# Single substitutions in a minibinder for a MoaD/ThiS family protein

The target is a MoaD/ThiS family protein from Lentisphaera.

Target sequence: MAHKVKLWGQLKHIAGEEYVEVSGAKTVKELVFHLAEQKTEISEMLLVDGQPNPSILVFVNDNQHLWENPTELQESDAITLMSPIAGG

Starting design, a 93-residue minibinder: DKRVRRLSRTAVRILRKVINSGGDPKILRKAARKLKRMIEKMEAEEGLSDDEGMVLYLLKMALKAIREYLAAPSPEAFRQLKKLLENIIRMLQ

In silico complex, binder last:
């Protein structure tokens, strides 16, 4: 099962891609770990102390992902990750 | 960058009024109208930059959440709305 993850903000600028395909994730937590492995240049933004960075805002199908109430991902889920907009 | 900063500051000002409102439906309905006007203006344009697109997406998420709160208000629902809007403000700064 693969997801096309939309990136916004500094995540996009540093990764150099608007979308990154992530395979084998059943949860947002797993998706973040897999993305960090695939795009090492953004791993320190995605992970803090080996866990997903709570400062990253995540939407699944335009609904905010709540880290305290994780759900399983479906094949068709649209995933968006964002970090703050860099000031000019 | 200058336009993104201006749009972000305007959005943040609107969202802070909602956060500080205590859930007052008059304040929330006014904020929803302002957000809708911003969204419509931005959607009428072509060639938005990536950061402008991010602002637009976040405005839509804020508007959606405000409307959801107004449809089913409760102290719990307002707490969740505040958390989302605080996160959106963090993205815009």
């Amino acid at each position: 099962m693969a997801h096309k993850v939309k990136l916004w903000g500094q995540l996009k600028h540093i990764a150099g891609e608007e979308y990154v395909e992530v395979s084998g994730a059943k949860t947002v937590k797993e998706l973040v770990f897999h993305l960090a492995e695939q795009k090492t240049e953004i791993s320190e933004m995605l992970l803090v102390d080996g866990q997903p960075n709570p400062s990253i805002l995540v939407f699944v199908n335009d609904n905010q992902h709540l880290w305290e109430n994780p759900t399983e991902l479906q094949e068709s889920d649209a995933i968006t990750l964002m970090s703050p907009i860099a000031g000019g | 960058d200058k336009r993104v900063r201006r749009l972000s500051r305007t959005a943040v000002r609107i969202l802070r009024k909602v956060i500080n409102s205590g859930g007052d439906p008059k304040i929330l309905r006014k904020a929803a109208r302002k957000l809708k006007r911003m969204i419509e203006k931005m959607e009428a344009e072509e060639g938005l930059s990536d950061d402008e697109g991010m602002v637009l997406y976040l405005l839509k998420m804020a508007l959606k959440a405000i409307r959801e709160y107004l449809a089913a208000p409760s102290p719990e629902a307002f707490r969740q709305l505040k958390k989302l809007l605080e996160n959106i403000i963090r993205m815009l700064q």

The structures and every verdict on binding below come from computation, not from laboratory measurement.

1. The first design makes the substitution R5K in helix 1 of the binder. With R5K, the binder may well bind the target just as before. Arg5 has no steady contact with the target, and Lys5 has none either. Both side chains are long and positively charged, so the swap changes little even in principle, and at a position this far from the action a tie is unsurprising. The starting design remains the parent.

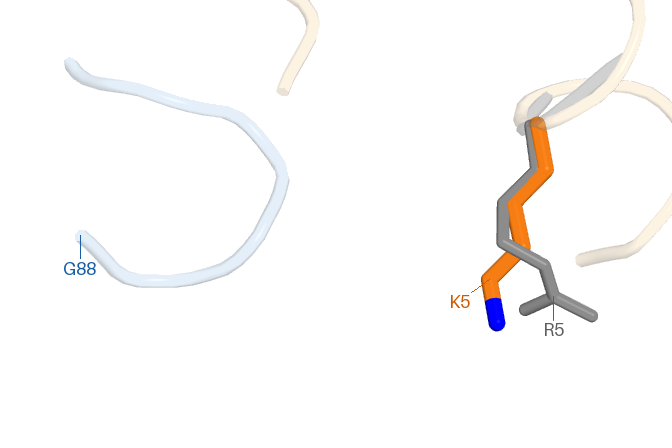
R5K in the binder, with the old side chain in gray, the new one in orange and the target's Gly88 in blue. In every panel, a dashed line is a polar contact in that particular model; the text goes by what most predictions agree on, which may be fewer bonds.

2. The next design carries L84K, in helix 4 of the binder. Introduced into this binder, L84K is predicted to be an improvement for binding. Leu84 packs against the target's Phe59 and Gln64. Lys84 gives up Phe59 but lies against Gln64 and Leu66, and its backbone, not its charged end, hydrogen-bonds to Gln64. The neighboring Lys83 also reaches Leu66. There are costs: Val4 loses Ile85, Asp50 no longer packs on Lys12, and Arg90 loses a hydrogen bond to the backbone of Ser55. One plausible reason for the net gain is that lysine's long chain can cover Leu66 while its charge stays in water. L84K is carried forward, and this design becomes the parent.

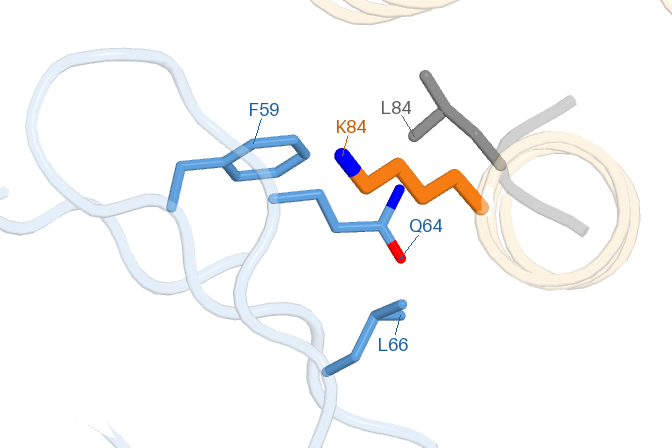
L84K in the binder, beside the target's Phe59, Gln64 and Leu66.

3. Here the substitution is G53E, in helix 3. Swap in G53E and the binder is expected to end up binding just like the parent. Gly53 has no side chain and only grazes the target's Trp8. Glu53 packs against that tryptophan, so the design gains a contact without a predicted gain in binding. A likely reason is that a charged carboxylate is not an especially good partner for a largely nonpolar ring. The parent is unchanged.

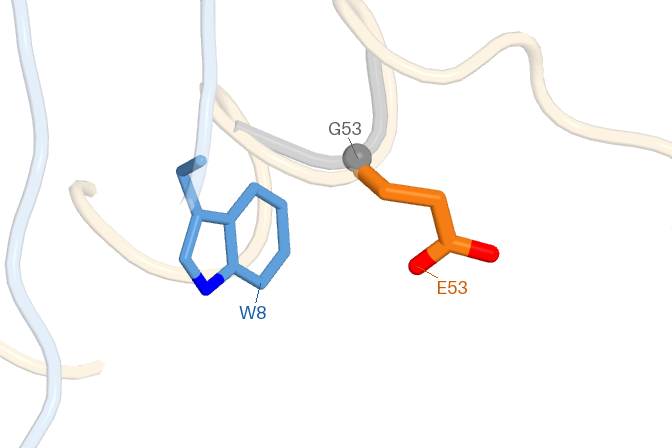
G53E in the binder, beside the target's Trp8.

4. This design places a lysine in the middle of helix 4, with I88K. If I88K is tested, it should come out far behind the parent. Ile88 makes only light contact with the target's Leu57 and Gln64. Lys88 forms a hydrogen bond to Gln64, but two others to that same residue disappear: the one from the backbone of Lys84 and the one from Asn87. The new bond therefore seems to replace existing ones rather than add to them, and a charge near Leu57 may be unwelcome too. Lysine helps at position 84 and hurts here, four residues along the same helix. The parent keeps Ile88.

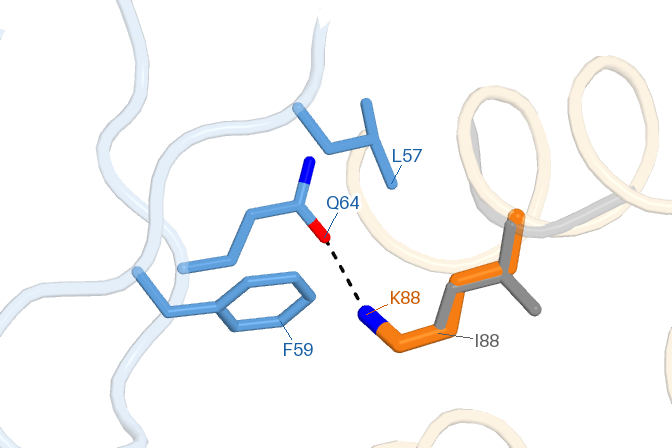
I88K in the binder, beside the target's Leu57, Phe59 and Gln64.

5. The substitution now is Q93N, at the binder's last residue, in a loop. With Q93N, the binder may well bind the target just as before. Gln93 brushes the target's Gly88, and the shorter Asn93 makes no steady contact at all. Both side chains are uncharged amides, and so little contact is at stake that losing it appears to cost nothing. The parent stays as it was.

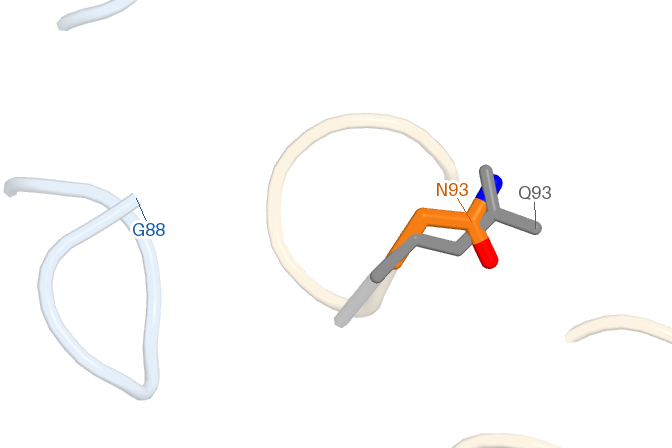
Q93N in the binder, beside the target's Gly88.

6. This design changes an aromatic residue of helix 3, through Y57D. Introduced into this binder, Y57D is predicted to be a severe setback for binding. In the parent, Tyr57 packs against the target's Trp8, Phe59 and Met82 and hydrogen-bonds to Asp62. Asp57 keeps contact with Trp8, adding a hydrogen bond to it and a salt bridge with Lys6, but it loses Phe59, Met82 and Asp62. Elsewhere, Met61 picks up Met82 and Lys64 packs on Asp62, which evidently does not make up the difference. The probable reason is that a small, charged side chain cannot replace a large aromatic ring among nonpolar neighbors. The parent keeps Tyr57.

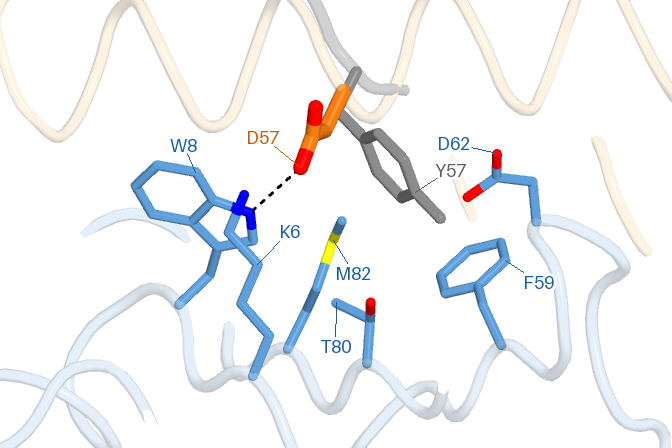
Y57D in the binder, beside the target's Lys6, Trp8, Phe59, Asp62, Thr80 and Met82.

7. One turn further along helix 3, the substitution is M61Q. Swap in M61Q and the binder is expected to end up binding just like the parent. Met61 packs against the target's Phe59 and Asp62. Gln61 still packs on Phe59, and its side chain hydrogen-bonds to the backbone of Asp62. Asp50 also gains a hydrogen bond to Trp8. Glutamine is close to methionine in length, so it can probably hold much the same place, trading some nonpolar contact for a polar one. The parent is unchanged.

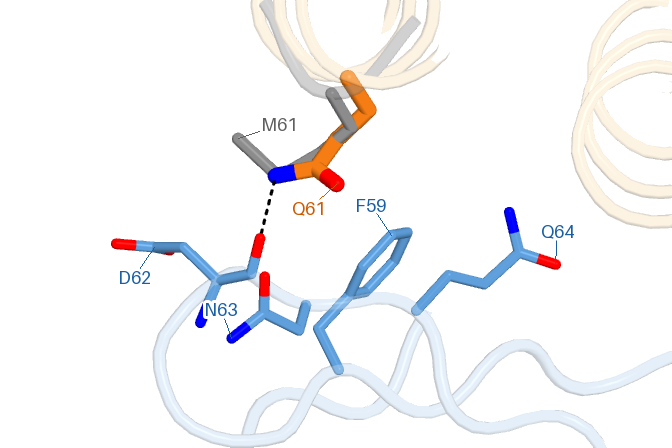
M61Q in the binder, beside the target's Phe59, Asp62, Asn63 and Gln64.

8. This design shortens a side chain near the start of helix 4, with Q80S. If Q80S is tested, it should come out level with the parent. Gln80 packs against the target's Leu66, while Ser80, being smaller, hardly reaches it. Losing this contact carries no predicted penalty, which suggests that it contributes little in the first place. The parent keeps Gln80.

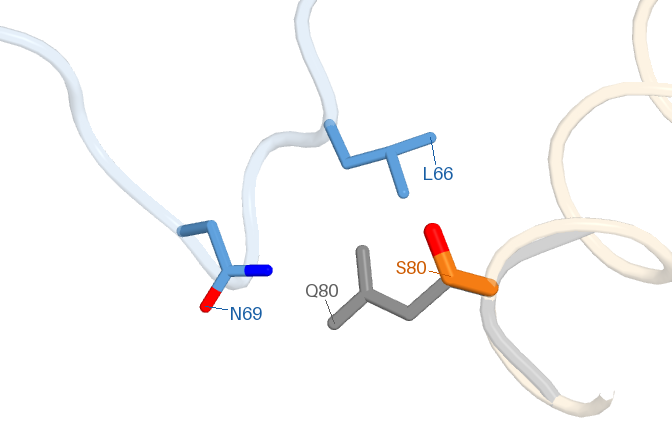
Q80S in the binder, beside the target's Leu66 and Asn69.

9. The substitution here is M91F, near the end of helix 4. With M91F, the binder may well bind the target just as before. Met91 packs against the target's Leu57, Met82, Ser83 and Pro84, and its backbone pairs with that of Ile85. Phe91 keeps all four packing contacts but loses the backbone hydrogen bond, and Asn87 comes away from Leu57. Asp50 gains a hydrogen bond to Trp8. One large nonpolar side chain has replaced another, which fits the similar packing, and the gains and losses seem to cancel. Met91 stays in the parent.

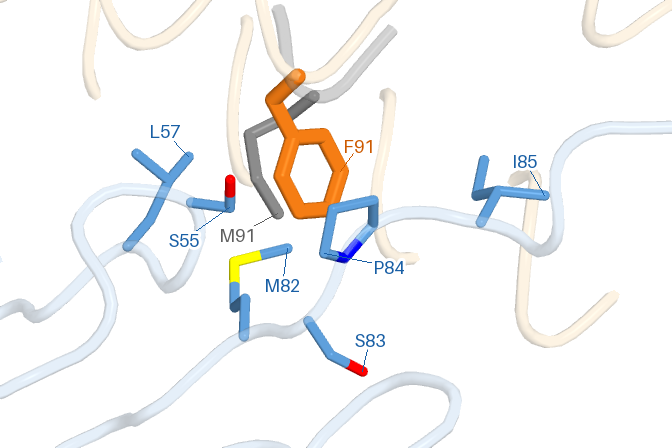
M91F in the binder, beside the target's Ser55, Leu57, Met82, Ser83, Pro84 and Ile85.

10. This design reverses a charge in helix 4, through K83E. Introduced into this binder, K83E is predicted to be a neutral change for binding. Lys83 packs against the target's Leu66 and Glu68 and forms a salt bridge with Glu68. Glu83 still packs on Leu66 but sets a negative charge close to the negative Glu68. Simple electrostatics would lead one to expect a loss, and the contacts do not explain why none is predicted. Perhaps the salt bridge is exposed to water and worth little. The parent keeps Lys83.

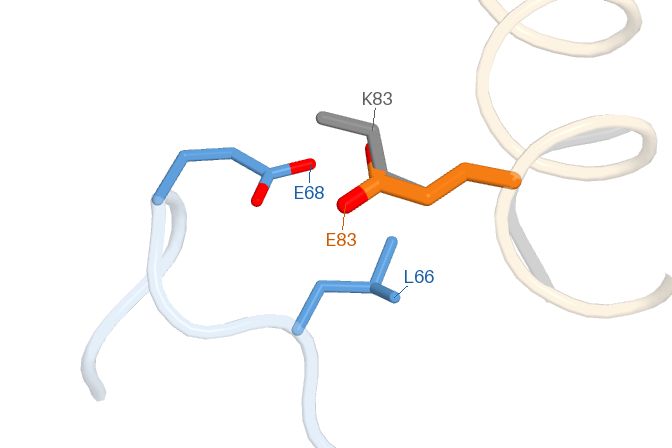
K83E in the binder, beside the target's Leu66 and Glu68.

11. Now the substitution is K64R, in helix 3. Swap in K64R and the binder is expected to end up binding just like the parent. The side chain of Lys64 hydrogen-bonds to the backbone of the target's Asp62 and also to Asn63. Arg64 keeps the first bond, loses the second, and packs against Asp62 instead. The positive charge beside a negative residue is preserved, which probably accounts for the tie. The parent is unchanged.

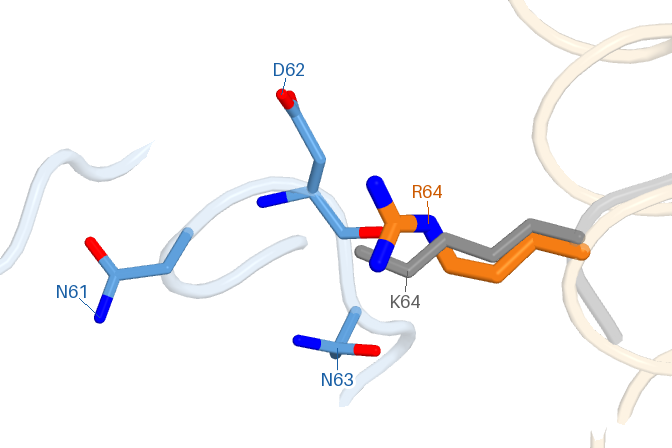
K64R in the binder, beside the target's Asn61, Asp62 and Asn63.

12. At the next-to-last residue of the binder, in helix 4, the substitution is L92I. If L92I is tested, it should come out level with the parent. Leu92 only skims the target's Ile85, whereas Ile92 packs against it. The two side chains have the same size and the same nonpolar character, so the extra contact is likely a small adjustment at the margin. Leu92 remains in the parent.

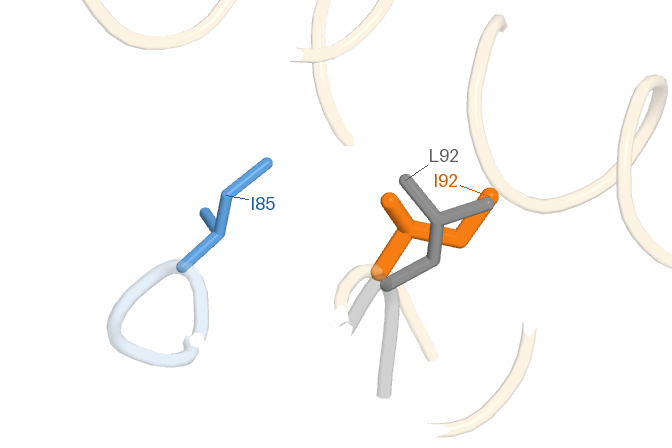
L92I in the binder, beside the target's Ile85.

13. This design removes a whole side chain from helix 3, with D51G. With D51G, the binder may well bind the target just as before. Asp51 packs against the target's Ile85, and Gly51 scarcely meets it. A charged side chain gains little from a nonpolar neighbor, which may be why its removal goes unnoticed. Glycine can also loosen a helix, though no such cost shows in this prediction. The parent keeps Asp51.

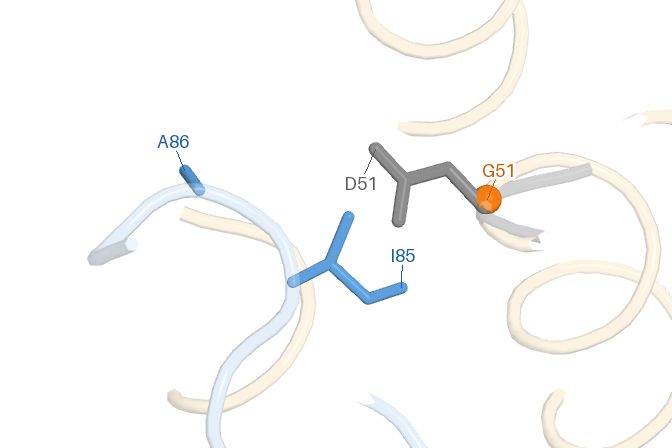
D51G in the binder, beside the target's Ile85 and Ala86.

14. The substitution I66V also lies in helix 3. Introduced into this binder, I66V is predicted to be a neutral change for binding. Neither Ile66 nor Val66 has a steady contact with the target. The two differ by a single carbon and are both nonpolar, so there is little here that could alter the interface. The parent stays as it was.

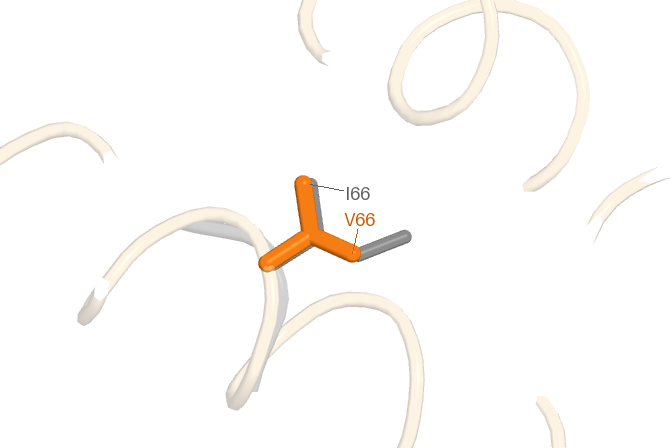
I66V in the binder, where no target residue is close enough to be drawn.

15. This design adds a little bulk to helix 3, through V55I. Swap in V55I and the binder is expected to end up binding just like the parent. Val55 lightly touches the target's Ile85, and the slightly larger Ile55 packs against it. As with L92I, a firmer nonpolar contact with Ile85 brings no predicted benefit, perhaps because one extra carbon covers so little new surface. The parent keeps Val55.

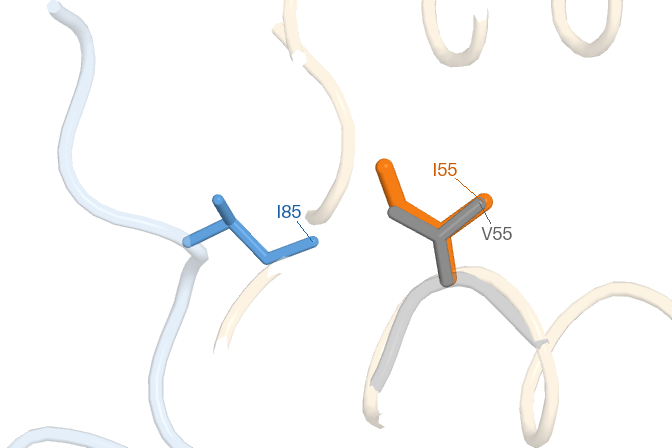
V55I in the binder, beside the target's Ile85.

16. Position 91 in helix 4 comes up again, this time with M91S. If M91S is tested, it should come out ahead of the parent. Met91 packs on the target's Leu57, Met82, Ser83 and Pro84, with one backbone pairing to Ile85. Ser91 packs only on Leu57, but its backbone now pairs with both Ile85 and Ala86, and its side chain hydrogen-bonds to the backbone of Ile85. Leu58 gains Ile85 and Asp50 gains a hydrogen bond to Trp8, while Asp51 loses Ile85 and Asn87 loses Leu57. The Asp50 bond also appears with M61Q and M91F, which only tie, so it is unlikely to be the whole story. More probably, a small polar side chain suits this stretch of exposed backbone. M91S is carried forward alongside L84K, and this design becomes the parent.

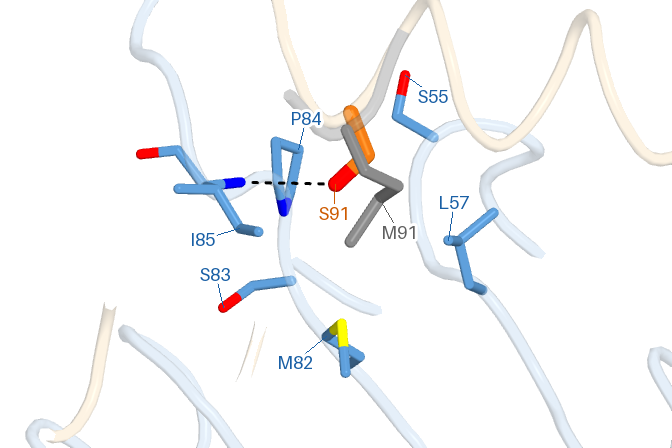
M91S in the binder, beside the target's Ser55, Leu57, Met82, Ser83, Pro84 and Ile85.

17. The last design returns to position 80 in helix 4, with Q80Y. With Q80Y, the binder may well bind the target just as before. Gln80 packs on the target's Leu66, and the larger Tyr80 packs on both Leu66 and Asn69. Together with Q80S, this suggests a tolerant position, where neither trimming the side chain nor enlarging it matters much to the prediction. The parent keeps Gln80.

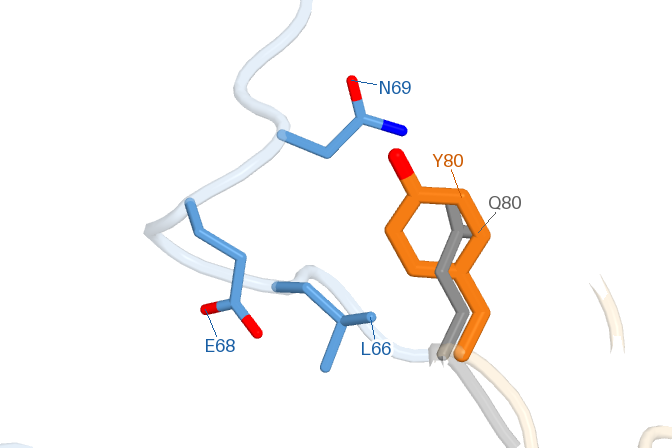
Q80Y in the binder, beside the target's Leu66, Glu68 and Asn69.

The best design overall is therefore the one from paragraph 16, which differs from the start by L84K and M91S. It is predicted to bind far more strongly than the starting design, and its modelled interface is a confident one.

Final design: DKRVRRLSRTAVRILRKVINSGGDPKILRKAARKLKRMIEKMEAEEGLSDDEGMVLYLLKMALKAIREYLAAPSPEAFRQLKKKLENIIRSLQ

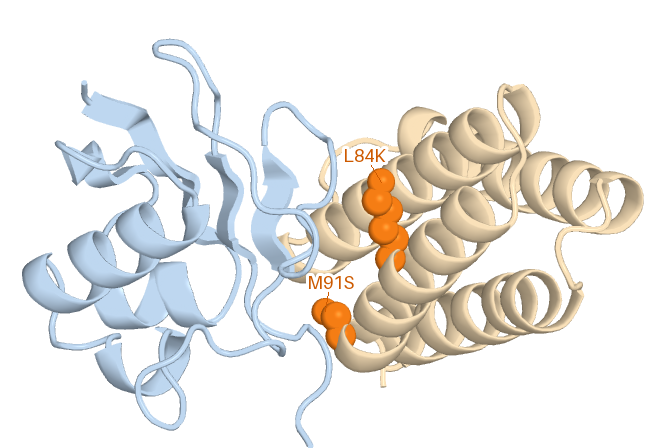
The whole final complex, with the target in pale blue, the binder in pale orange and the side chains that differ from the start shown as orange spheres.

What does this target want from a binder? The predictions favor an aromatic side chain at position 57, where Tyr57 meets Trp8, Phe59 and Met82 and also bonds to Asp62; a small acidic residue there is to be avoided. Next to it, Met54 and Leu58 supply further nonpolar contact in the model, and Asp50 pairs with Lys12, but none of these three is tested by substitution.

On helix 4, the predictions favor lysine at position 84, alongside Gln64 and Leu66, and a small polar residue at position 91, where serine meets the backbone of Ile85. Phenylalanine at 91 merely matches methionine, so bulk is not what that spot rewards. Position 88 is best left nonpolar, since lysine there upsets the bonds to Gln64.

Other positions look forgiving. Position 61 accepts methionine or glutamine, position 64 accepts either long, positive side chain, and position 80 accepts small or large ones. Position 83 tolerates even a reversed charge, so its salt bridge is a poor place to look for gains. At the edges, a new contact is not a reliable sign of better binding: G53E, V55I and L92I each add one and are still predicted only to tie.